Engineer: The target is a histidine kinase/HSP90-like ATPase domain-containing protein from Flavobacteriales: MNETINTVAQKVQALFKETHDGLVTNENRKILVSHNGTFSQELVGSLSNGVEKLLVSKGDKRIVIKRMFSILLEGLQNIRLHGQHDQNGEQLAFLVIAADDDSYKVHMANMVENSEVDKIQSYLDDLNSQEEDVLKEKYLTVLSNEFMSSKGGAGLGLITTRMKSGPLGCHFSELNEHQSLFVLEVTLPRIKR

The starting minibinder is: MIEVLEYSDDRLIFLYDGEEYTAKAQMIEKVDSSGSRYLVLLAPGENKNGEKVELLVIYEIKR

Computed backbone of the complex, before any changes:
Amino acid sequence: MNETINTVAQKVQALFKETHDGLVTNENRKILVSHNGTFSQELVGSLSNGVEKLLVSKGDKRIVIKRMFSILLEGLQNIRLHGQHDQNGEQLAFLVIAADDDSYKVHMANMVENSEVDKIQSYLDDLNSQEEDVLKEKYLTVLSNEFMSSKGGAGLGLITTRMKSGPLGCHFSELNEHQSLFVLEVTLPRIKR
Amino acid sequence: MIEVLEYSDDRLIFLYDGEEYTAKAQMIEKVDSSGSRYLVLLAPGENKNGEKVELLVIYEIKR
């Protein structure tokens, strides 16, 4: 009668819907971009360019458009380089962008190992507690170290996003015994005057 | 939710929050290096009541 089997993909899809529905509970907030799936290098490029054109059409100031472009490139590249794969080899993720008059809300999700959850949370808590000049120093330190290392720049992307948008939200949802969905929640203020 | 219902060379029909919209624009399919086919379209949509939306539609084309 009832199917109780939920694949990782089905759970990610449900969390995608929850994210979408949560963002539009405010009648003034409209969904502008919505994608659940995988993100190829080519899709990231097309998507980022498309969002840039969309913000131009909405009349945002150039600095807002540049910040949005940076947030998307860094966040989607983080998904591609560091997102975990499901049992079928799929790097499941999602992106939702919503807007009201005051801000853009950007939610980006990728899979992580359960063992990484506390580390990611602590890193974001640290970034959120720091002043801009400390963030600049962290950026330069991490950049110097990662130039000498083959490990990716996931930390650089989060520092950059924090600096351009302000404090970062996040939450984690368990997908199975080994993996969770990490959702990064970015609020980018708009400048209209 | 944004759900593509159908498209042709010059139009897209999609659901946006349960309402049907039509966007008149050139549909250009793209193919990535893995062979996946998709659309990325800045869609100026209009429903039957003349209400307008403007959003980016992303659609992975499956067989």

Analyst: Every structure and outcome here reflects a computed prediction of the interface, and none is a laboratory measurement.

Engineer: What happens with p.Lys30Ala, p.Glu54Ala and p.Leu56Lys in the binder?

Analyst: Lys30 hydrogen-bonds to target Ser46, while Glu54 touches target Leu54 and hydrogen-bonds to Ser57. Leu56 pairs its backbone with target Leu32 and rests against Val33 and Gly50. The design ranks far worse, with no reliable placement, so the start remains the baseline. Burying lysine's charge in a nonpolar patch is a plausible cause, though the alanines also remove hydrogen-bonding groups.

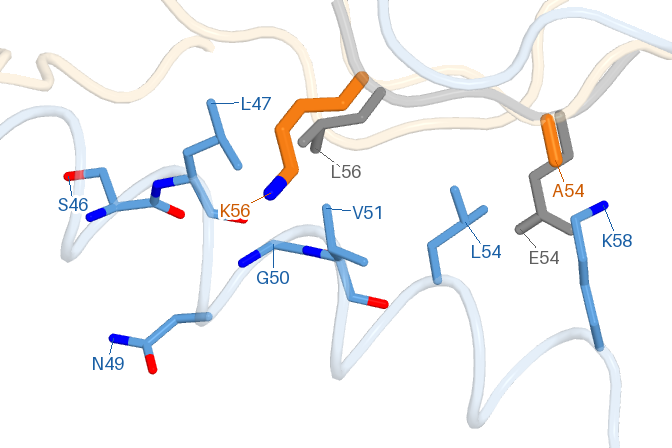
Binder p.Leu56Lys and p.Glu54Ala are overlaid on the earlier pose near target Gly50 and Leu54, with old side chains gray, new ones orange and target residues blue. The close-ups each come from a single predicted structure, whose polar contacts are dashed; only those that persist from model to model count as bonds in the text.

Engineer: How about p.Tyr38Phe, p.Leu42Val and p.Leu55Gly?

Analyst: Tyr38 contacts target Leu43, Leu42 meets target Lys53 and Leu54, and Leu55 lies against target Leu32. Predicted binding is greatly reduced. No dependable pose emerges, but all three changes trim contacting side chains, and glycine may loosen the strand that pairs with the target.

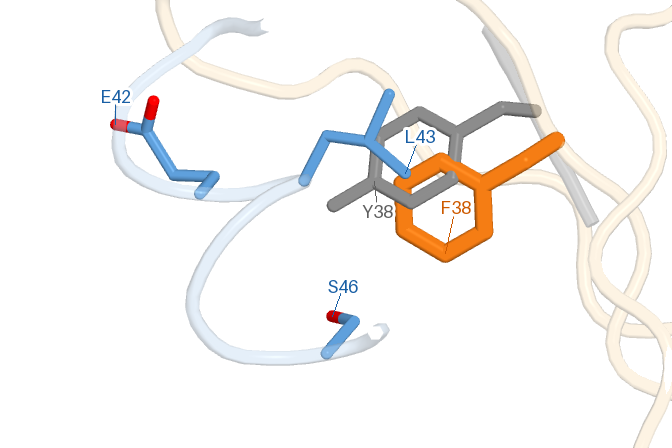
Binder p.Tyr38Phe is laid onto the earlier pose beside target Glu42, Leu43 and Ser46.

Engineer: What do p.Glu29Ser, p.Ser33Val and p.Leu55Ile do?

Analyst: Glu29 has no consistent partner, Ser33 hydrogen-bonds to target Glu42, and Leu55 touches target Leu32. The design ranks better and becomes the baseline. Ser29 hydrogen-bonds to target Ser46, Val33 meets target Thr38 and Leu43, and Ile55 keeps the Leu32 contact. Binder Asp32 gains a backbone hydrogen bond to target Ser40, while binder Tyr38 leaves Leu43. The new contacts may help, as may the preference of valine and isoleucine for strands, but no single change can take the credit.

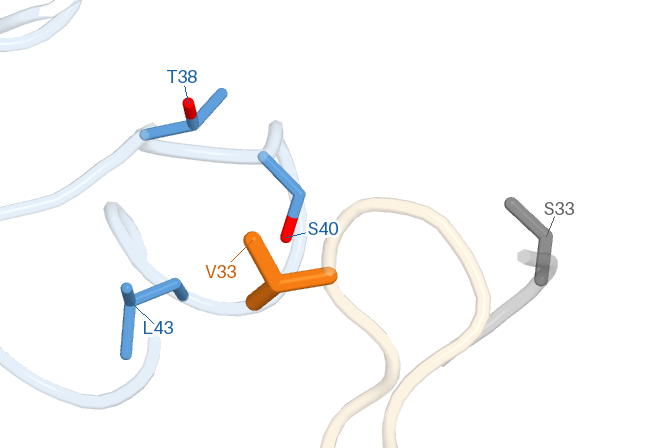
Binder p.Ser33Val appears near target Thr38, Ser40 and Leu43, with the old binder laid onto the new pose.

Engineer: And p.Asp17Glu?

Analyst: Asp17 sits in a loop and only grazes target His20. The change is predicted to stabilize the complex and is carried forward. Glu17 hydrogen-bonds to His20, probably because its extra methylene gives the carboxylate enough reach. Elsewhere, binder Tyr38 meets target His35, while the recently gained contacts of binder Asp32 and Val33 drop away.

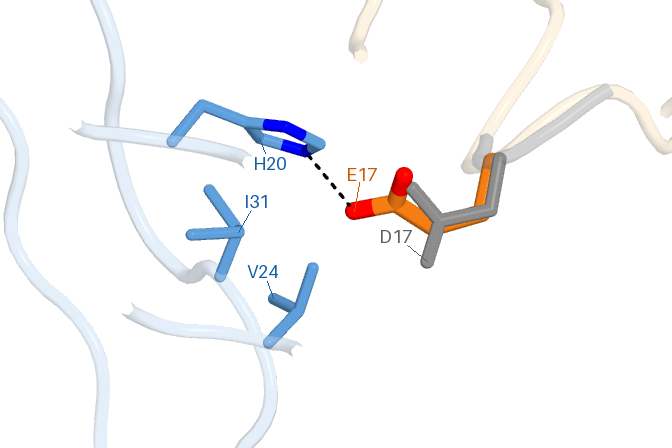
Binder p.Asp17Glu is shown with target His20, Val24 and Ile31.

Engineer: What about p.Val31Ala, p.Leu42Met and p.Leu56Met?

Analyst: Val31 touches target Glu42 and Leu43, Leu42 touches target Leu54, and Leu56 pairs with target Leu32 beside Val33 and Gly50. The combination is expected to hurt and is dropped. Yet Ala31 keeps its partners, Met42 adds target Lys53, and Met56 adds target Leu47 and Val51. Binder Asp32 gains backbone hydrogen bonds but approaches the like charge of target Glu42. That repulsion or methionine's flexibility might cost something, but the contacts give no clear explanation.

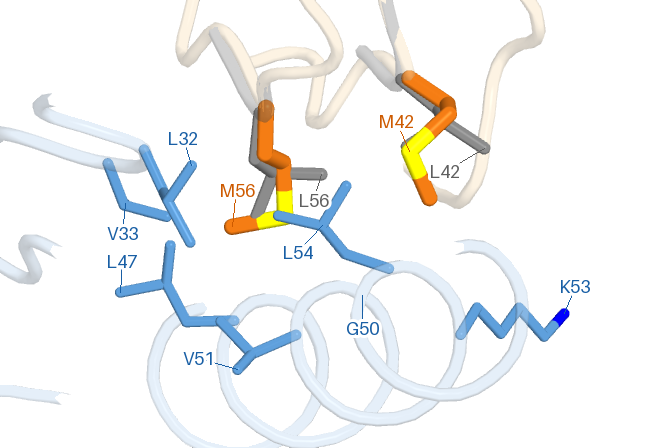
Binder p.Leu56Met and p.Leu42Met are drawn with target Leu47, Val51, Lys53 and Leu54.

Engineer: How does p.Arg63Gln fare?

Analyst: Arg63 ends the binder and makes no lasting target contact. Predicted binding is unchanged, and the baseline stays. Glutamine finds no partner either, which probably explains the indifference.

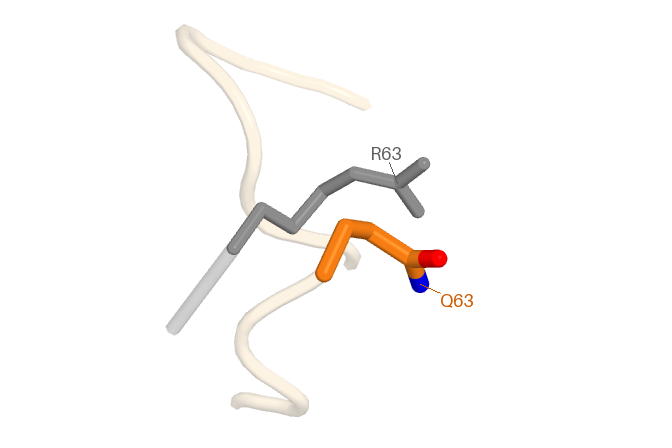
Binder p.Arg63Gln is shown with no target residue close enough to draw.

Engineer: What comes of p.Ile2Ser, p.Glu17Arg and p.Ile28Phe?

Analyst: Ile2 brushes target Ile31 and Ser34, Glu17 hydrogen-bonds to target His20, and Ile28 lies over target Gly50. This set is predicted to destabilize the complex severely, leaving the binder's position uncertain. Arginine may be a poor partner for His20, phenylalanine may crowd the target helix, and serine may weaken the binder's first strand. Their effects cannot be separated.

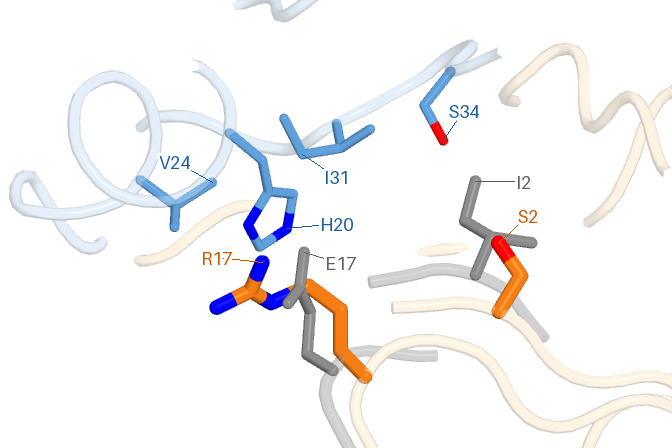
Binder p.Glu17Arg and p.Ile2Ser are superimposed on the earlier pose near target His20, Ile31 and Ser34.

Engineer: What does p.Leu56Arg do alone?

Analyst: Leu56 makes the backbone pairing with target Leu32, with its side chain against Val33 and Gly50. The design ranks far worse, and no trustworthy pose remains. This hydrophobic patch between a target strand and helix probably cannot accommodate a charge. Lysine here could therefore have been enough to spoil the first design.

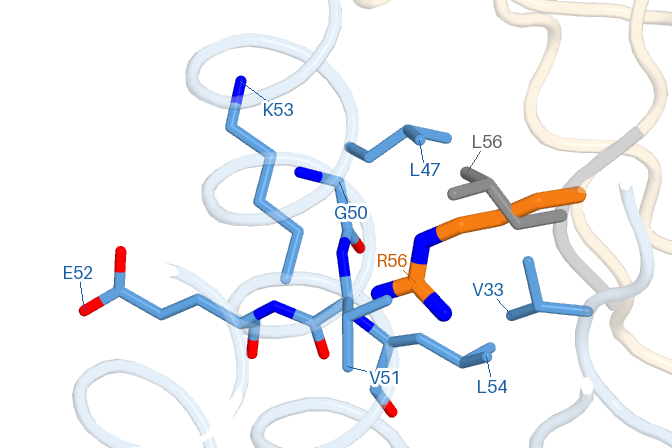
Binder p.Leu56Arg is placed on the earlier pose among target Val33, Leu47, Gly50 and Val51.

Engineer: And p.Glu17Gln?

Analyst: Glu17 supplies the loop's hydrogen bond to target His20. The change is predicted to be harmful, so glutamate stays. Gln17 still makes that bond, which suggests that reach is only part of the requirement. A charged carboxylate may partner histidine more strongly than a neutral amide of similar length.

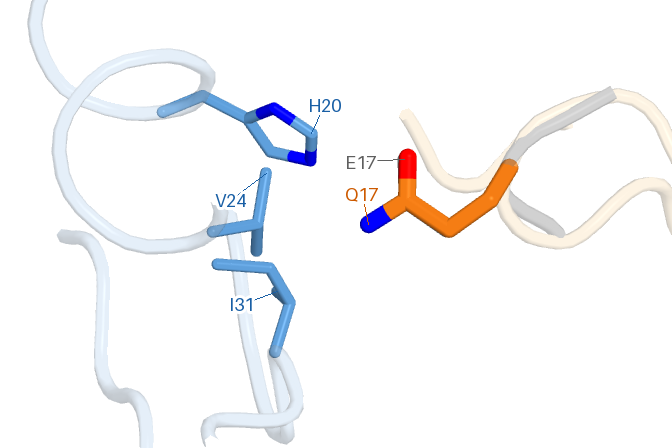
Binder p.Glu17Gln appears beside target His20, Val24 and Ile31.

Engineer: What happens with p.Asp32Lys, p.Ser34Asn and p.Gly45Ala?

Analyst: None of those binder residues holds a steady target contact in the baseline. Predicted binding is improved, and all three changes are kept. Lys32 makes backbone hydrogen bonds to target Ser40 and Glu42, Asn34 skims target Thr38 and Glu90, and Ala45 has no partner. Binder Val33 regains target Thr38 and Leu43, and Glu17 settles against target His20, although Tyr38 leaves target His35. Replacing a negative charge near Glu42 may let this strand sit closer, but that change is not isolated.

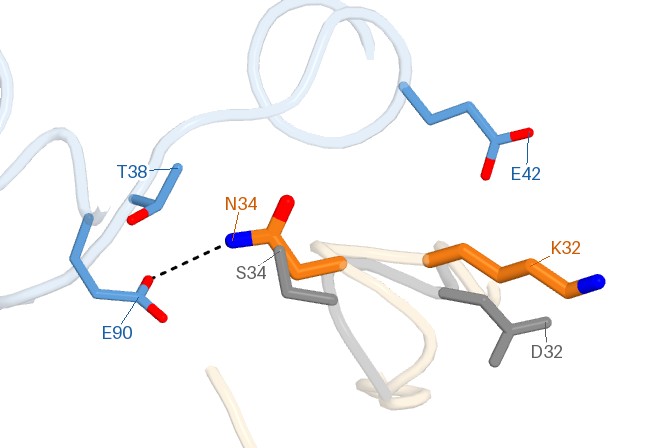
Binder p.Asp32Lys and p.Ser34Asn are shown with target Thr38, Glu42 and Glu90.

Engineer: How about p.Gln26Glu, p.Glu54Val and p.Ile58Val?

Analyst: Gln26 has no regular partner, Glu54 contacts target Leu54 and Ser57, and Ile58 rests on target His35 and Leu47. The design ranks about the same and is not adopted. Glu26 forms a salt bridge with target Lys53, Val54 keeps Leu54 but loses the Ser57 hydrogen bond, and Val58 trades Leu47 for target Leu43. Gains and losses may cancel, or each may simply be small.

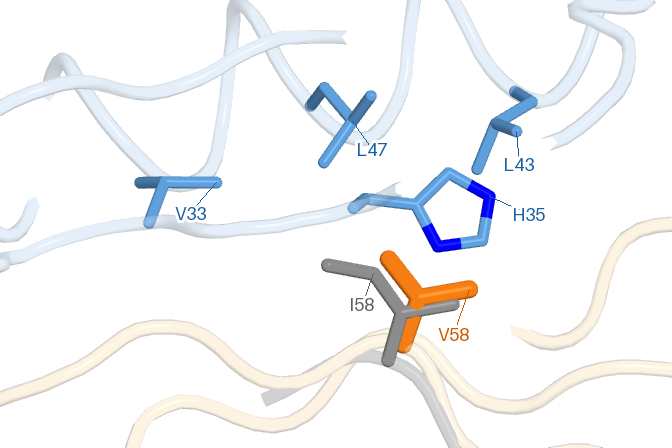
Binder p.Ile58Val is drawn among target Val33, His35, Leu43 and Leu47.

Engineer: What does p.Glu54Trp do?

Analyst: Glu54 lies against target Leu54 and hydrogen-bonds to Ser57. Predicted binding is reduced. Trp54 touches both residues without the hydrogen bond, and binder Glu17 loses its packing against target His20. The bulky ring may fit awkwardly against the helix.

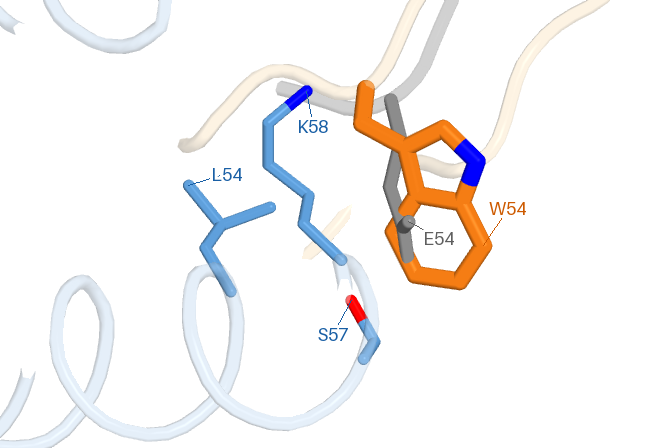
Binder p.Glu54Trp is shown beside target Leu54, Ser57 and Lys58.

Engineer: And p.Glu54Val by itself?

Analyst: It replaces the same glutamate next to target Leu54 and Ser57. This change is predicted to be harmless, though the baseline keeps Glu54. Valine only lightly touches target Leu32, Leu54 and Ser57. Both the Ser57 hydrogen bond and Glu17's packing disappear here too, so tryptophan's penalty more likely comes from its size.

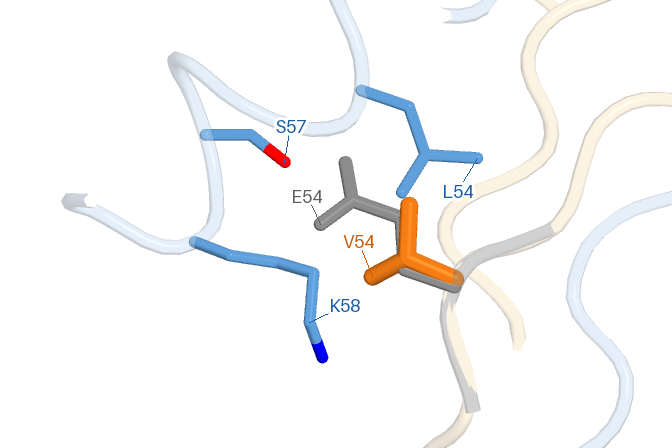
Binder p.Glu54Val is shown beside target Leu54, Ser57 and Lys58.

Engineer: What does p.Arg63Gln do on the current baseline?

Analyst: Arg63 still has no stable contact with the target. The ranking is again essentially level, and arginine stays. Gln63 also remains unengaged, consistent with a terminus outside the interface.

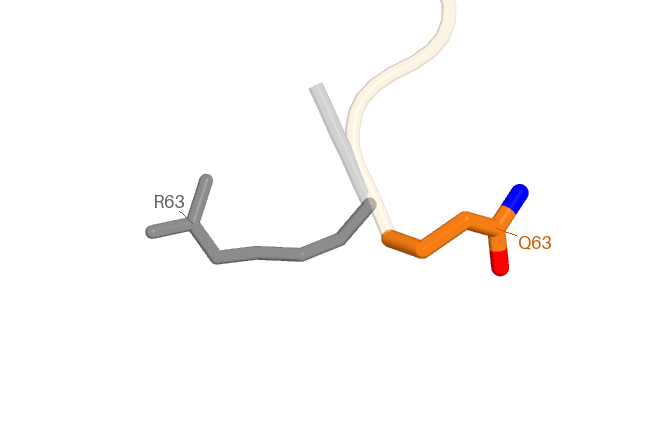
Binder p.Arg63Gln appears without any target residue near enough to include.

Engineer: How does p.Leu56Met fare alone?

Analyst: Leu56 pairs with target Leu32 and now touches Val33, Leu47 and Gly50. Predicted binding is unchanged, so leucine remains. Met56 keeps those contacts and adds target Val51 and Leu54, while binder Ile2 gains packing against target His20 and Glu17 loses it. The patch seems to accept another nonpolar chain without rewarding extra contacts. The earlier setback involving Met56 may thus stem from p.Val31Ala or p.Leu42Met, although the baseline differs.

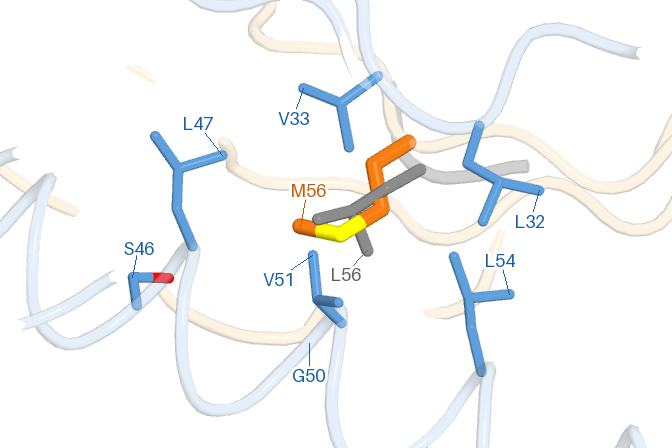
Binder p.Leu56Met is drawn with target Leu32, Val33, Leu47, Gly50, Val51 and Leu54.

Engineer: What about p.Lys30Met, p.Leu42Arg and p.Ile55Lys?

Analyst: Lys30 only brushes target Glu42, whereas Leu42 covers target Leu54 and Ile55 covers target Leu32. The set is expected to hurt badly and yields no convincing pose. Placing charges against those leucines is the likeliest cause, though none of the changes is assessed alone.

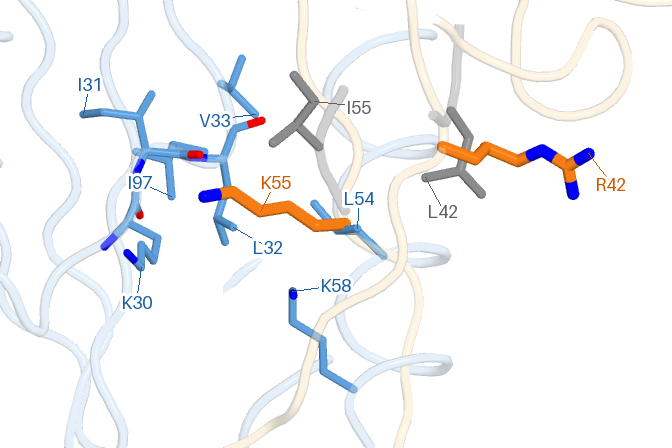
Binder p.Ile55Lys and p.Leu42Arg are overlaid on the earlier pose near target Leu32, Leu54 and Lys58.

Engineer: Which design ranks best overall?

Analyst: It carries p.Asp17Glu, p.Glu29Ser, p.Asp32Lys, p.Ser33Val, p.Ser34Asn, p.Gly45Ala and p.Leu55Ile. It ranks far better than the start, with a confidently predicted interface. Its sequence is: MIEVLEYSDDRLIFLYEGEEYTAKAQMISKVKVNGSRYLVLLAPAENKNGEKVEILVIYEIKR

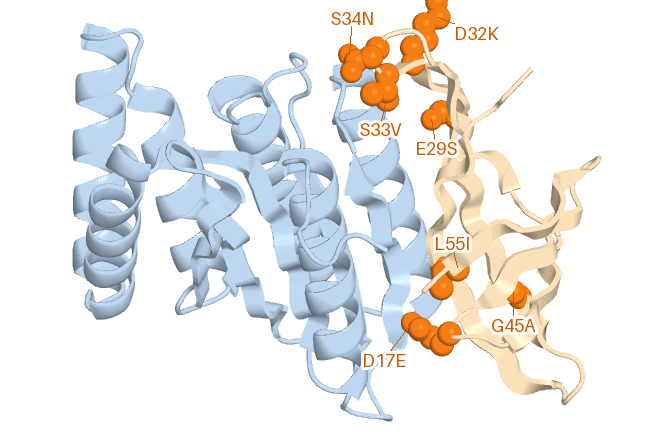
The whole final complex shows the target in pale blue, the binder in pale orange and side chains that differ from the start as orange spheres.

Engineer: What does this target want from a binder?

Analyst: The predictions favor a strand that pairs with target Leu32, surrounded by nonpolar side chains. Binder position 56 suits leucine or methionine against target Val33, Leu47 and Gly50. Around it, Ile55 covers target Leu32, Ile58 meets target His35 and Leu47, and Ile28, Val40 and Leu42 line the target helix.

On one flank, glutamate is preferred at binder position 17, apparently offering target His20 both reach and charge. Nearby, binder Met1 contacts target Phe16 and His20, and Tyr16 contacts target Ile31, though neither is varied. On the other flank, the favored combination has Ser29 bonding to target Ser46, Lys32's backbone bonding to target Ser40 and Glu42, and Val31 and Val33 covering target Leu43.

Binder position 63 tolerates glutamine, and position 54 tolerates valine. The predictions argue against a positive charge at 56, tryptophan at 54 and glutamine at 17. With less certainty, because the changes come in groups, they also disfavor positive charges at 42 and 55 and glycine in the pairing strand.